Designing a minibinder for a DUF6924 protein

The target is a DUF6924 domain-containing protein from the fungus Thermothielavioides terrestris, or possibly one domain of it. Its binding site combines a hydrophobic patch around L32, W135 and V141, a loop running through T147, and an acidic helix carrying E152, D155 and D159.

Target sequence: MTTIFAVCRTAEVPAEVIDNILTASYEYSEHLSAGIGQLLAVLPGPGDGNDGSNMDTVEANVTAAGTAAGLPPSPFIGMSAEQVAERLGEPKNRFFAVLDARTAEDSTVLLAAMETDDDVELTGRLQTVRAAPKWVQATLVALDIATMGFEEVIDMAEDEPSGVYGASGHPGRGEVESTNDEEDVLPSDTPVPPLVFGEVAEEDS

The binder has 69 residues and meets the site with two helices.

Starting binder: SRIERRRKLFEKSSKNFLRLLKYFLENPEEFSEEEKKYIRFIVRFFLIREESFLEFIEEEERRERRRRR

Backbone model:
């Protein structure tokens, strides 16, 4: 059921930067749904060896925040996002992330989508958009289950002065800053149907 | 126009969201506890995106009024 998303380093990125990205992304996903879990796998992972043979995200371990110092060297150094896509090569890796030289400077992440044809075969075309760290996992999940389109993410990024999706603190808009967001627990103030979530379903007698 | 383009994109993803939500509401027992966490995630993220979409529309309408003067 749960897709794990490949995160590929095409440049040397300090472990602290990687860990901050993972922290931001995982914390936001947890805020949206407690227990949703960590779904990003920085490839190759600890213990995978340095030859890059473990490119299959099905068997990859997710990367816990705070563990980036233990990552082996990346076999993707110097690759373009298109070259990374070709190396990943599987329709199940359709959506992935790249940490590149810009990531090392400003913590932004390049999101990528492999185009598929009507038979779900890869066409070789790739779309990309740069995203702020907070939104990486949430957006990849939404893309994977098709409740968000990649062209929509690109369009939202174009509305940001920086061109970075989510840079203003929310998807595709100016700052939606509420100092009360943490005090407004999502279940108490949000239009969550009483019968939609699992807690409600378990209360069904 | 930018409003029309954004609306079409948001409507496309909204159809998929609503299809998933309708299926869940009609068949809640078919979903595991892990899958229900994903439903909660999807609903909450969609509501945030809907708010962003509405704010985008309002801002674009303000810009159009200023440009017409």
């Amino acid at each position: 059921m749960t897709t794990i998303f490949a995160v590929c380093r095409t440049a040397e990125v300090p472990a602290e930067v990687i860990d901050n990205i993972l922290t931001a992304s995982y914390e936001y996903s947890e805020h949206l749904s407690a227990g949703i879990g960590q779904l990003l796998a920085v490839l190759p992972g600890p213990g995978d060896g340095n030859d890059g043979s473990n490119m299959d995200t099905v068997e990859a371990n997710v990367t816990a925040a705070g563990t980036a110092a233990g990552l082996p060297p990346s076999p993707f150094i110097g690759m373009s996002a298109e070259q990374v896509a070709e190396r990943l090569g599987e329709p199940k890796n359709r959506f992935f992330a790249v940490l590149d030289a810009r990531t090392a400077e400003d913590s932004t992440v390049l999101l990528a989508a492999m185009e598929t044809d009507d038979d779900v075969e890869l066409t070789g075309r790739l779309q990309t958009v740069r995203a702020a760290p907070k939104w990486v996992q949430a957006t990849l999940v939404a893309l994977d289950i098709a409740t968000m389109g990649f062209e929509e993410v690109i369009d939202m990024a174009e509305d940001e002065p920086s061109g970075v999706y989510g840079a203003s603190g929310h998807p595709g808009r100016g700052e939606v800053e509420s100092t009360n967001d943490e005090e407004d627990v999502l279940p108490s103030d949000t239009p969550v149907p009483p019968l939609v979530f699992g807690e409600v379903a378990e209360e069904d007698s | 126009s930018r409003i029309e383009r954004r609306r079409k994109l948001f409507e496309k993803s909204s159809k998929n969201f609503l299809r998933l939500l309708k299926y869940f509401l009609e068949n809640p027992e078919e979903f595991s506890e892990e899958e229900k966490k994903y439903i909660r995630f999807i609903v909450r993220f969609f509501l945030i995106r809907e708010e962003s979409f509405l704010e985008f529309i309002e801002e674009e309408e303000r810009r159009e009024r200023r440009r017409r003067r």

All structures and binding effects here are computed, not measured in a laboratory. Each step makes replacements in the best design so far and is compared with it. Residues belong to the binder unless marked as the target's.

Step 1. What do S52L and F56K do in helix 2? Prediction: the modelled interaction gets much weaker, and both are dropped. S52 originally hydrogen-bonds to the backbone of target P171, and F56 rests against target D159. Leucine's side chain cannot make that bond, but the variant has no reliable pose to show which change matters.

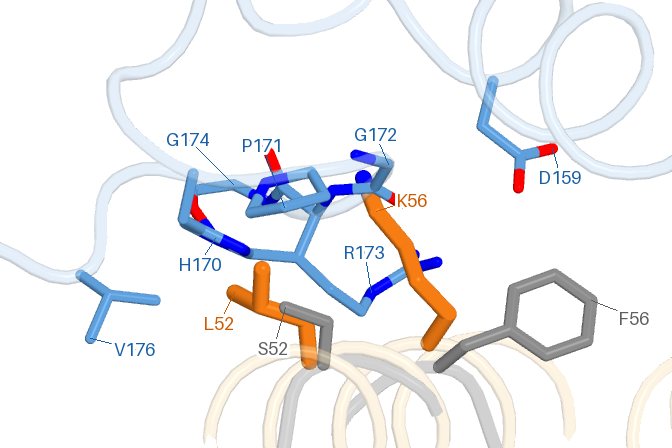
S52L and F56K overlaid on the earlier pose near target D159 and P171, with old side chains gray, new ones orange and target residues blue. These views use one predicted model apiece and draw its polar contacts as dashes; the text follows the consensus of the predictions, so the two can differ.

Step 2. How do L47Q, I48L, E55D and F56Y fare in helix 2? Prediction: the variant scores level with the start, which stays in place. L48 keeps isoleucine's contact with target P171 and adds target W135, while Y56 still lies against target D159. Positions 47 and 55 make no lasting contact. Similar side chains appear to do similar jobs, although the pose shifts.

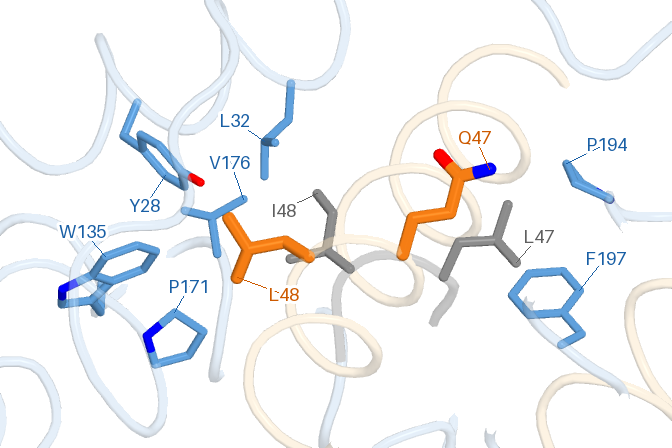
I48L and L47Q with target L32, W135 and P171.

Step 3. What happens with R6L and F56L? Prediction: this is expected to be a far weaker binder, and it is discarded. R6, in helix 1, forms salt bridges with target D155 and D159 and hydrogen-bonds to the backbone of the former. Leucine can do neither, a plausible cost, though F56 also loses its ring and no dependable pose emerges.

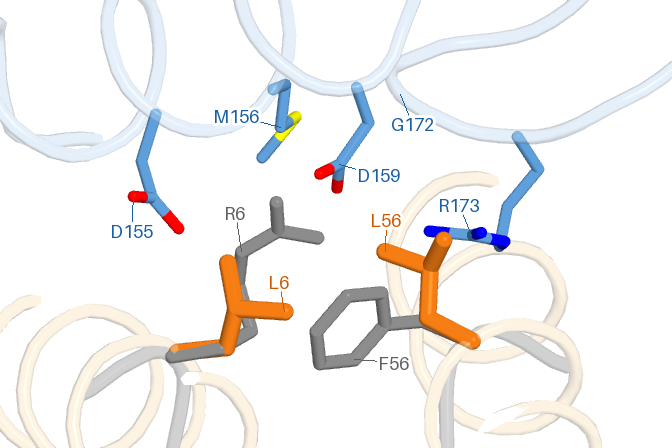
R6L and F56L on the earlier pose, beside target D155, M156 and D159.

Step 4. Do R5H and F24M change helix 1's hold? Prediction: the variant scores far below the start, so neither stays. R5's salt bridge with target D155 dwindles to a glancing touch, as might be expected of shorter, mostly uncharged histidine. M24 also loses phenylalanine's contact with target V196, and the pose moves.

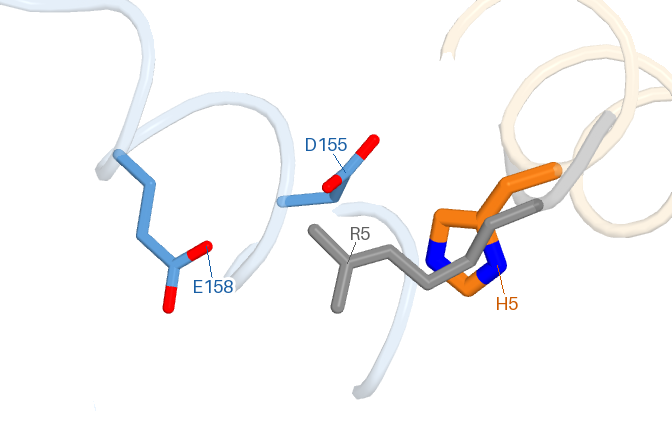
R5H beside target D155 and E158.

Step 5. What about E35L, F41H, E55R and E59D in helix 2? Prediction: the modelled interaction gets weaker, and the set is left behind. F41 nestles among target S29, L32, S33, I36, A138 and V141. The more polar H41 hydrogen-bonds to target S33 but packs only against target G35 and I36, probably a poor trade. R55 reaches target R173, while positions 35 and 59 only graze the target.

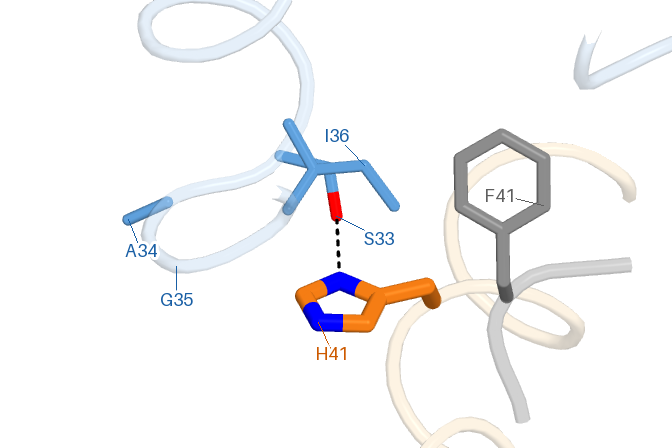
F41H with target S33, G35 and I36, the old binder overlaid on the new pose.

Step 6. Where do L9F and E35A lead? Prediction: to a much weaker modelled interaction, so the start remains. In helix 1, F9 touches the same target residues as leucine: E151, E152 and D155. A35 loses a faint contact with target M1. Nearby, S13 and F17 stop packing against the target's loop, perhaps because of the bulkier ring, but the contacts do not fully explain the drop.

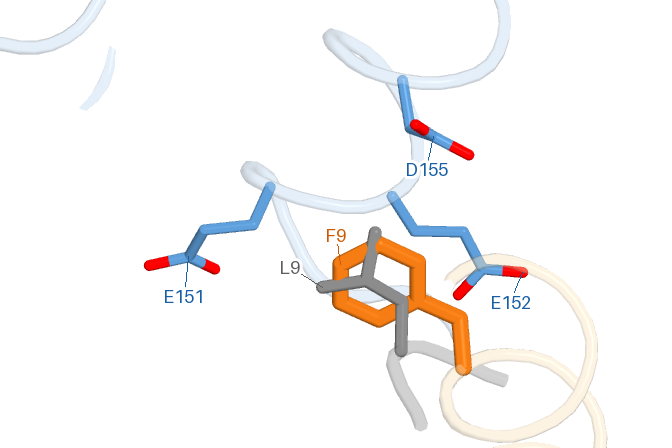
L9F against target E151, E152 and D155.

Step 7. What follows from S13G and I42V, one in each helix? Prediction: a stronger binder is expected, and this becomes the best design so far. G13 gives up serine's hydrogen bond to target E152 and only brushes target A146, T147 and M148. V42 keeps target I145 but loses target T147. Smaller side chains may let the helices settle differently, since the pose shifts, though the contacts offer no clear cause.

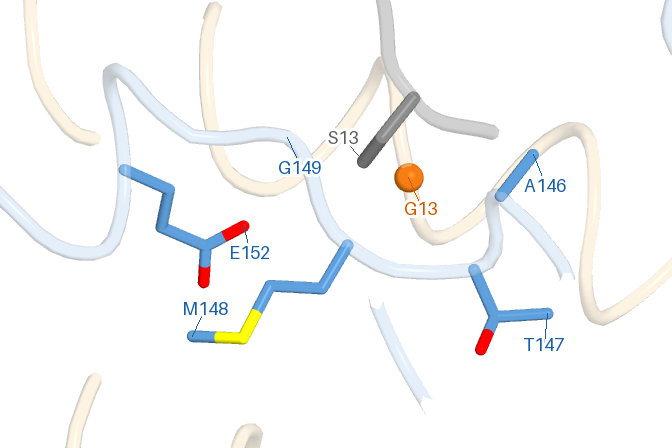
S13G beside target A146 through G149 and E152.

Step 8. How does helix 1 respond to R6V and Y23F? Prediction: the variant scores far below the step 7 design and is set aside. It has no trustworthy pose. Y23 has no stable target contact to lose, so suspicion falls on removing R6's salt bridges with target D155 and D159, as in step 3.

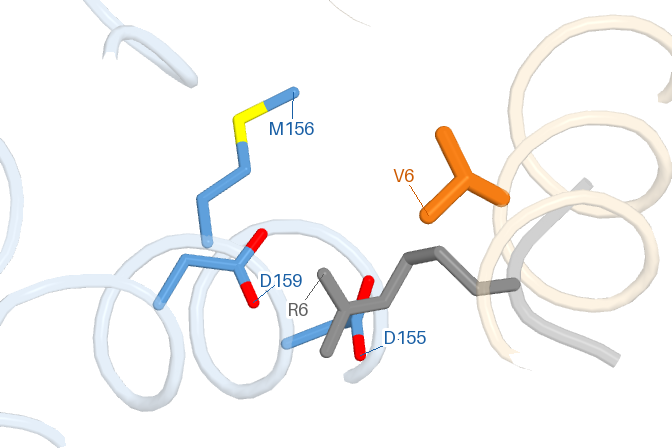
R6V near target D155, M156 and D159.

Step 9. What is the effect of F10L, F24Y, E33Y and E34D? Prediction: the modelled interaction gets far weaker, and none is kept. Beforehand, F10 and F24 in helix 1 and E34 in helix 2 only skim the target, while E33 sits against the like charge of target D189. These contacts do not explain the loss, and the variant cannot be placed with confidence.

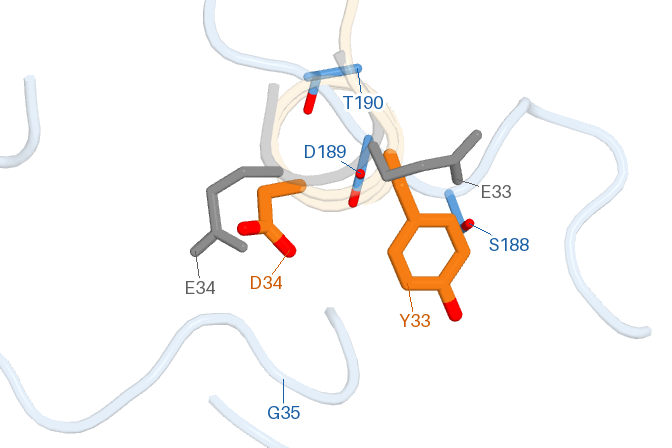
E33Y and E34D on the earlier pose, near target S188, D189 and T190.

Step 10. How do F17R and R19I play out in helix 1? Prediction: a much weaker binder is expected, so step 7 stands. R17 keeps phenylalanine's contact with target T147 and adds hydrogen bonds to it, while position 19 stays clear of the target. However, the pose shifts, N16 loses its bond to the backbone of target A146, and F41 leaves target I36. The new bonds apparently do not compensate.

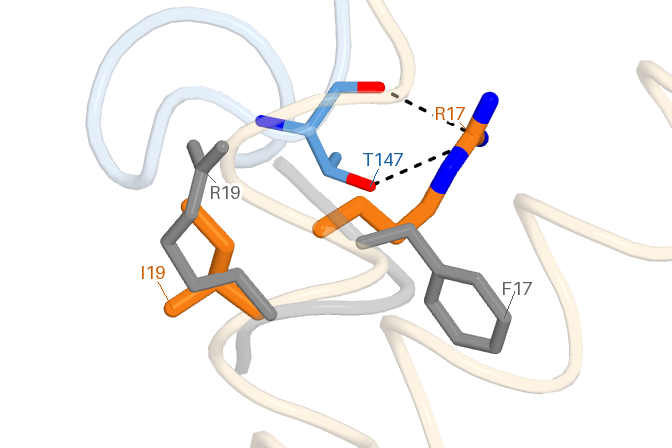
F17R and R19I with target T147, the old binder overlaid on the new pose.

Step 11. What comes of L21V in helix 1 with R40A, L47K and R49Q in helix 2? Prediction: the variant scores above the best design so far, and all four carry forward. A40 gives up a hydrogen bond to target S33 and a salt bridge with target D184. Q49 loses a salt bridge with target E152 but keeps its bond to the backbone of target T147. V21 grazes target P187, and position 47 remains free. F41 regains target S29 and S33 as the pose shifts, so better seating may outweigh the lost bridges.

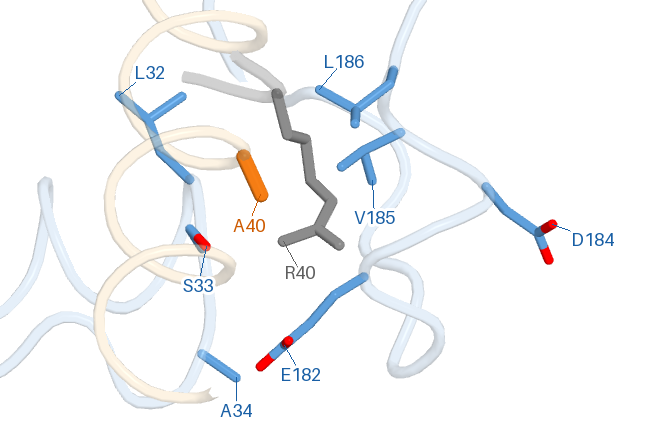
R40A near target L32, S33 and D184.

Step 12. What do R2Y and F17Y bring to helix 1? Prediction: the modelled interaction gets much weaker, and both are rejected. Tyrosine cannot reproduce R2's salt bridge with target D159, and it adds a hydroxyl to the ring that lies on target T147. Without a reliable pose, either could be responsible.

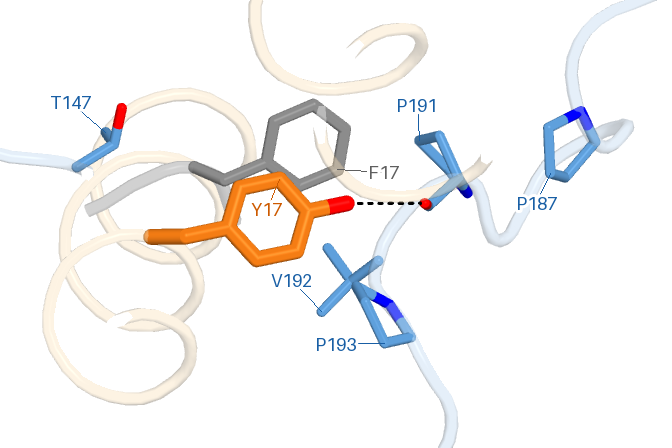
F17Y with target T147, P187 and P191.

Step 13. How do F24Y and R44E compare? Prediction: this is expected to be a stronger binder, and it becomes the best design so far. In helix 2, E44 loses arginine's hydrogen bond to the backbone of target L32 but packs against both target L32 and S33. V42 reaches target T147 as the pose adjusts. Position 24 has no lasting contact before or after, so R44E is the likelier contributor, though it is not tested alone.

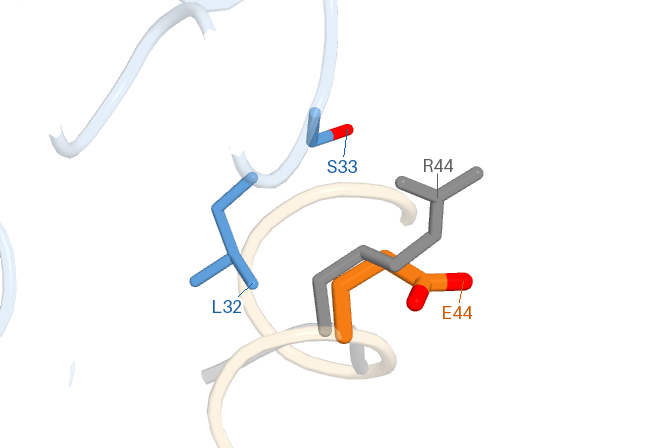
R44E beside target L32 and S33, the old binder overlaid on the new pose.

Step 14. What happens with L9T, F17Y, I48L and E59P? Prediction: the variant scores far below step 13 and is not kept. The smaller T9 loses target E151 and D155 and touches target G149, while R6 loses its salt bridge and backbone bond to target D155. Y17 stays on target T147, and L48 trades target P171 for W135. P59 makes no stable contact, though proline may disrupt helix 2. Since I48L is tolerated in step 2, the other changes look more suspect.

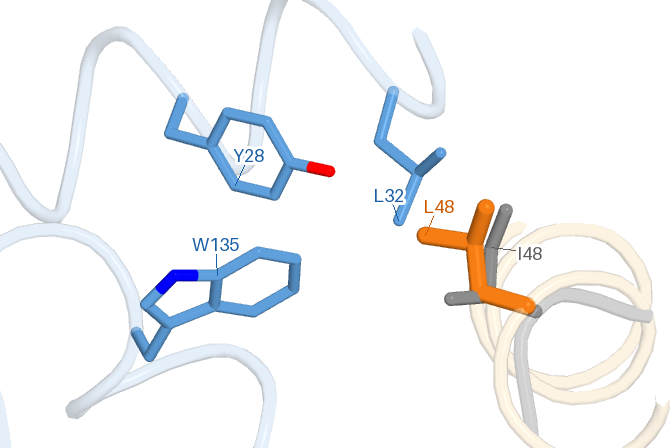
I48L with target Y28, L32 and W135, the old binder overlaid on the new pose.

Step 15. What do L9Y, Y38D, I48A and F56N do? Prediction: the modelled interaction gets far weaker, and they are dropped. Y38, in helix 2, packs against target T2, L39 and V141 and hydrogen-bonds to target D144. Aspartate removes that ring and could repel the target's acid. The other replacements also alter contacting side chains, and no credible pose separates their effects.

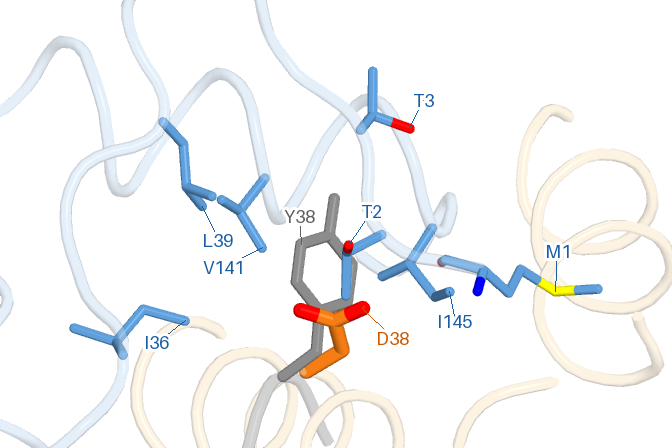
Y38D on the earlier pose, near target T2, L39 and V141.

The best design overall comes from step 13 and carries S13G, L21V, F24Y, R40A, I42V, R44E, L47K and R49Q. It is predicted to bind far more strongly than the start, with a confidently modelled interface.

Final binder: SRIERRRKLFEKGSKNFLRLVKYYLENPEEFSEEEKKYIAFVVEFFKIQEESFLEFIEEEERRERRRRR

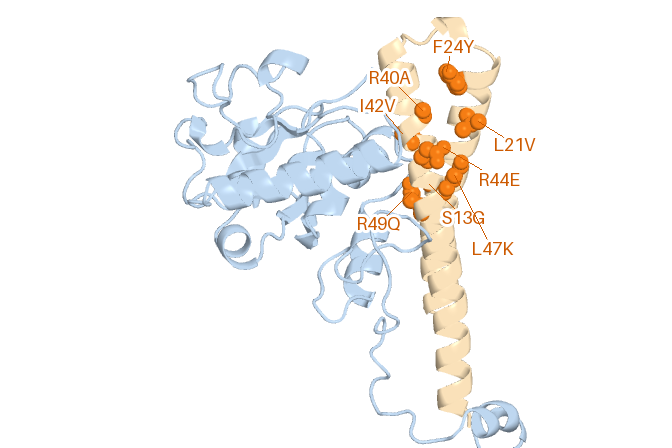
The final complex, with the target pale blue, the binder pale orange and side chains that differ from the start as orange spheres.

So what does this target want? Because replacements come in groups, the lessons are inferences. On helix 1, the predictions favor arginines at 2, 5 and 6 facing target D155 and D159, leucine at 9, and phenylalanine at 17 beside N16's bond to the target's loop. On helix 2, they favor aromatic rings at 38, 41 and 45 over the hydrophobic patch, isoleucine or leucine at 48, a hydrogen-bond donor at 49 for the backbone of target T147, and an aromatic ring at 56. F45 and N16 are never varied, so their case rests on contacts alone.

Small residues at 13, 40 and 42 and glutamate at 44 accompany the predicted gains. The predictions argue against removing helix 1's three contacting arginines, resizing position 9, or making positions 17, 38 and 41 more polar, even when that adds a hydrogen bond.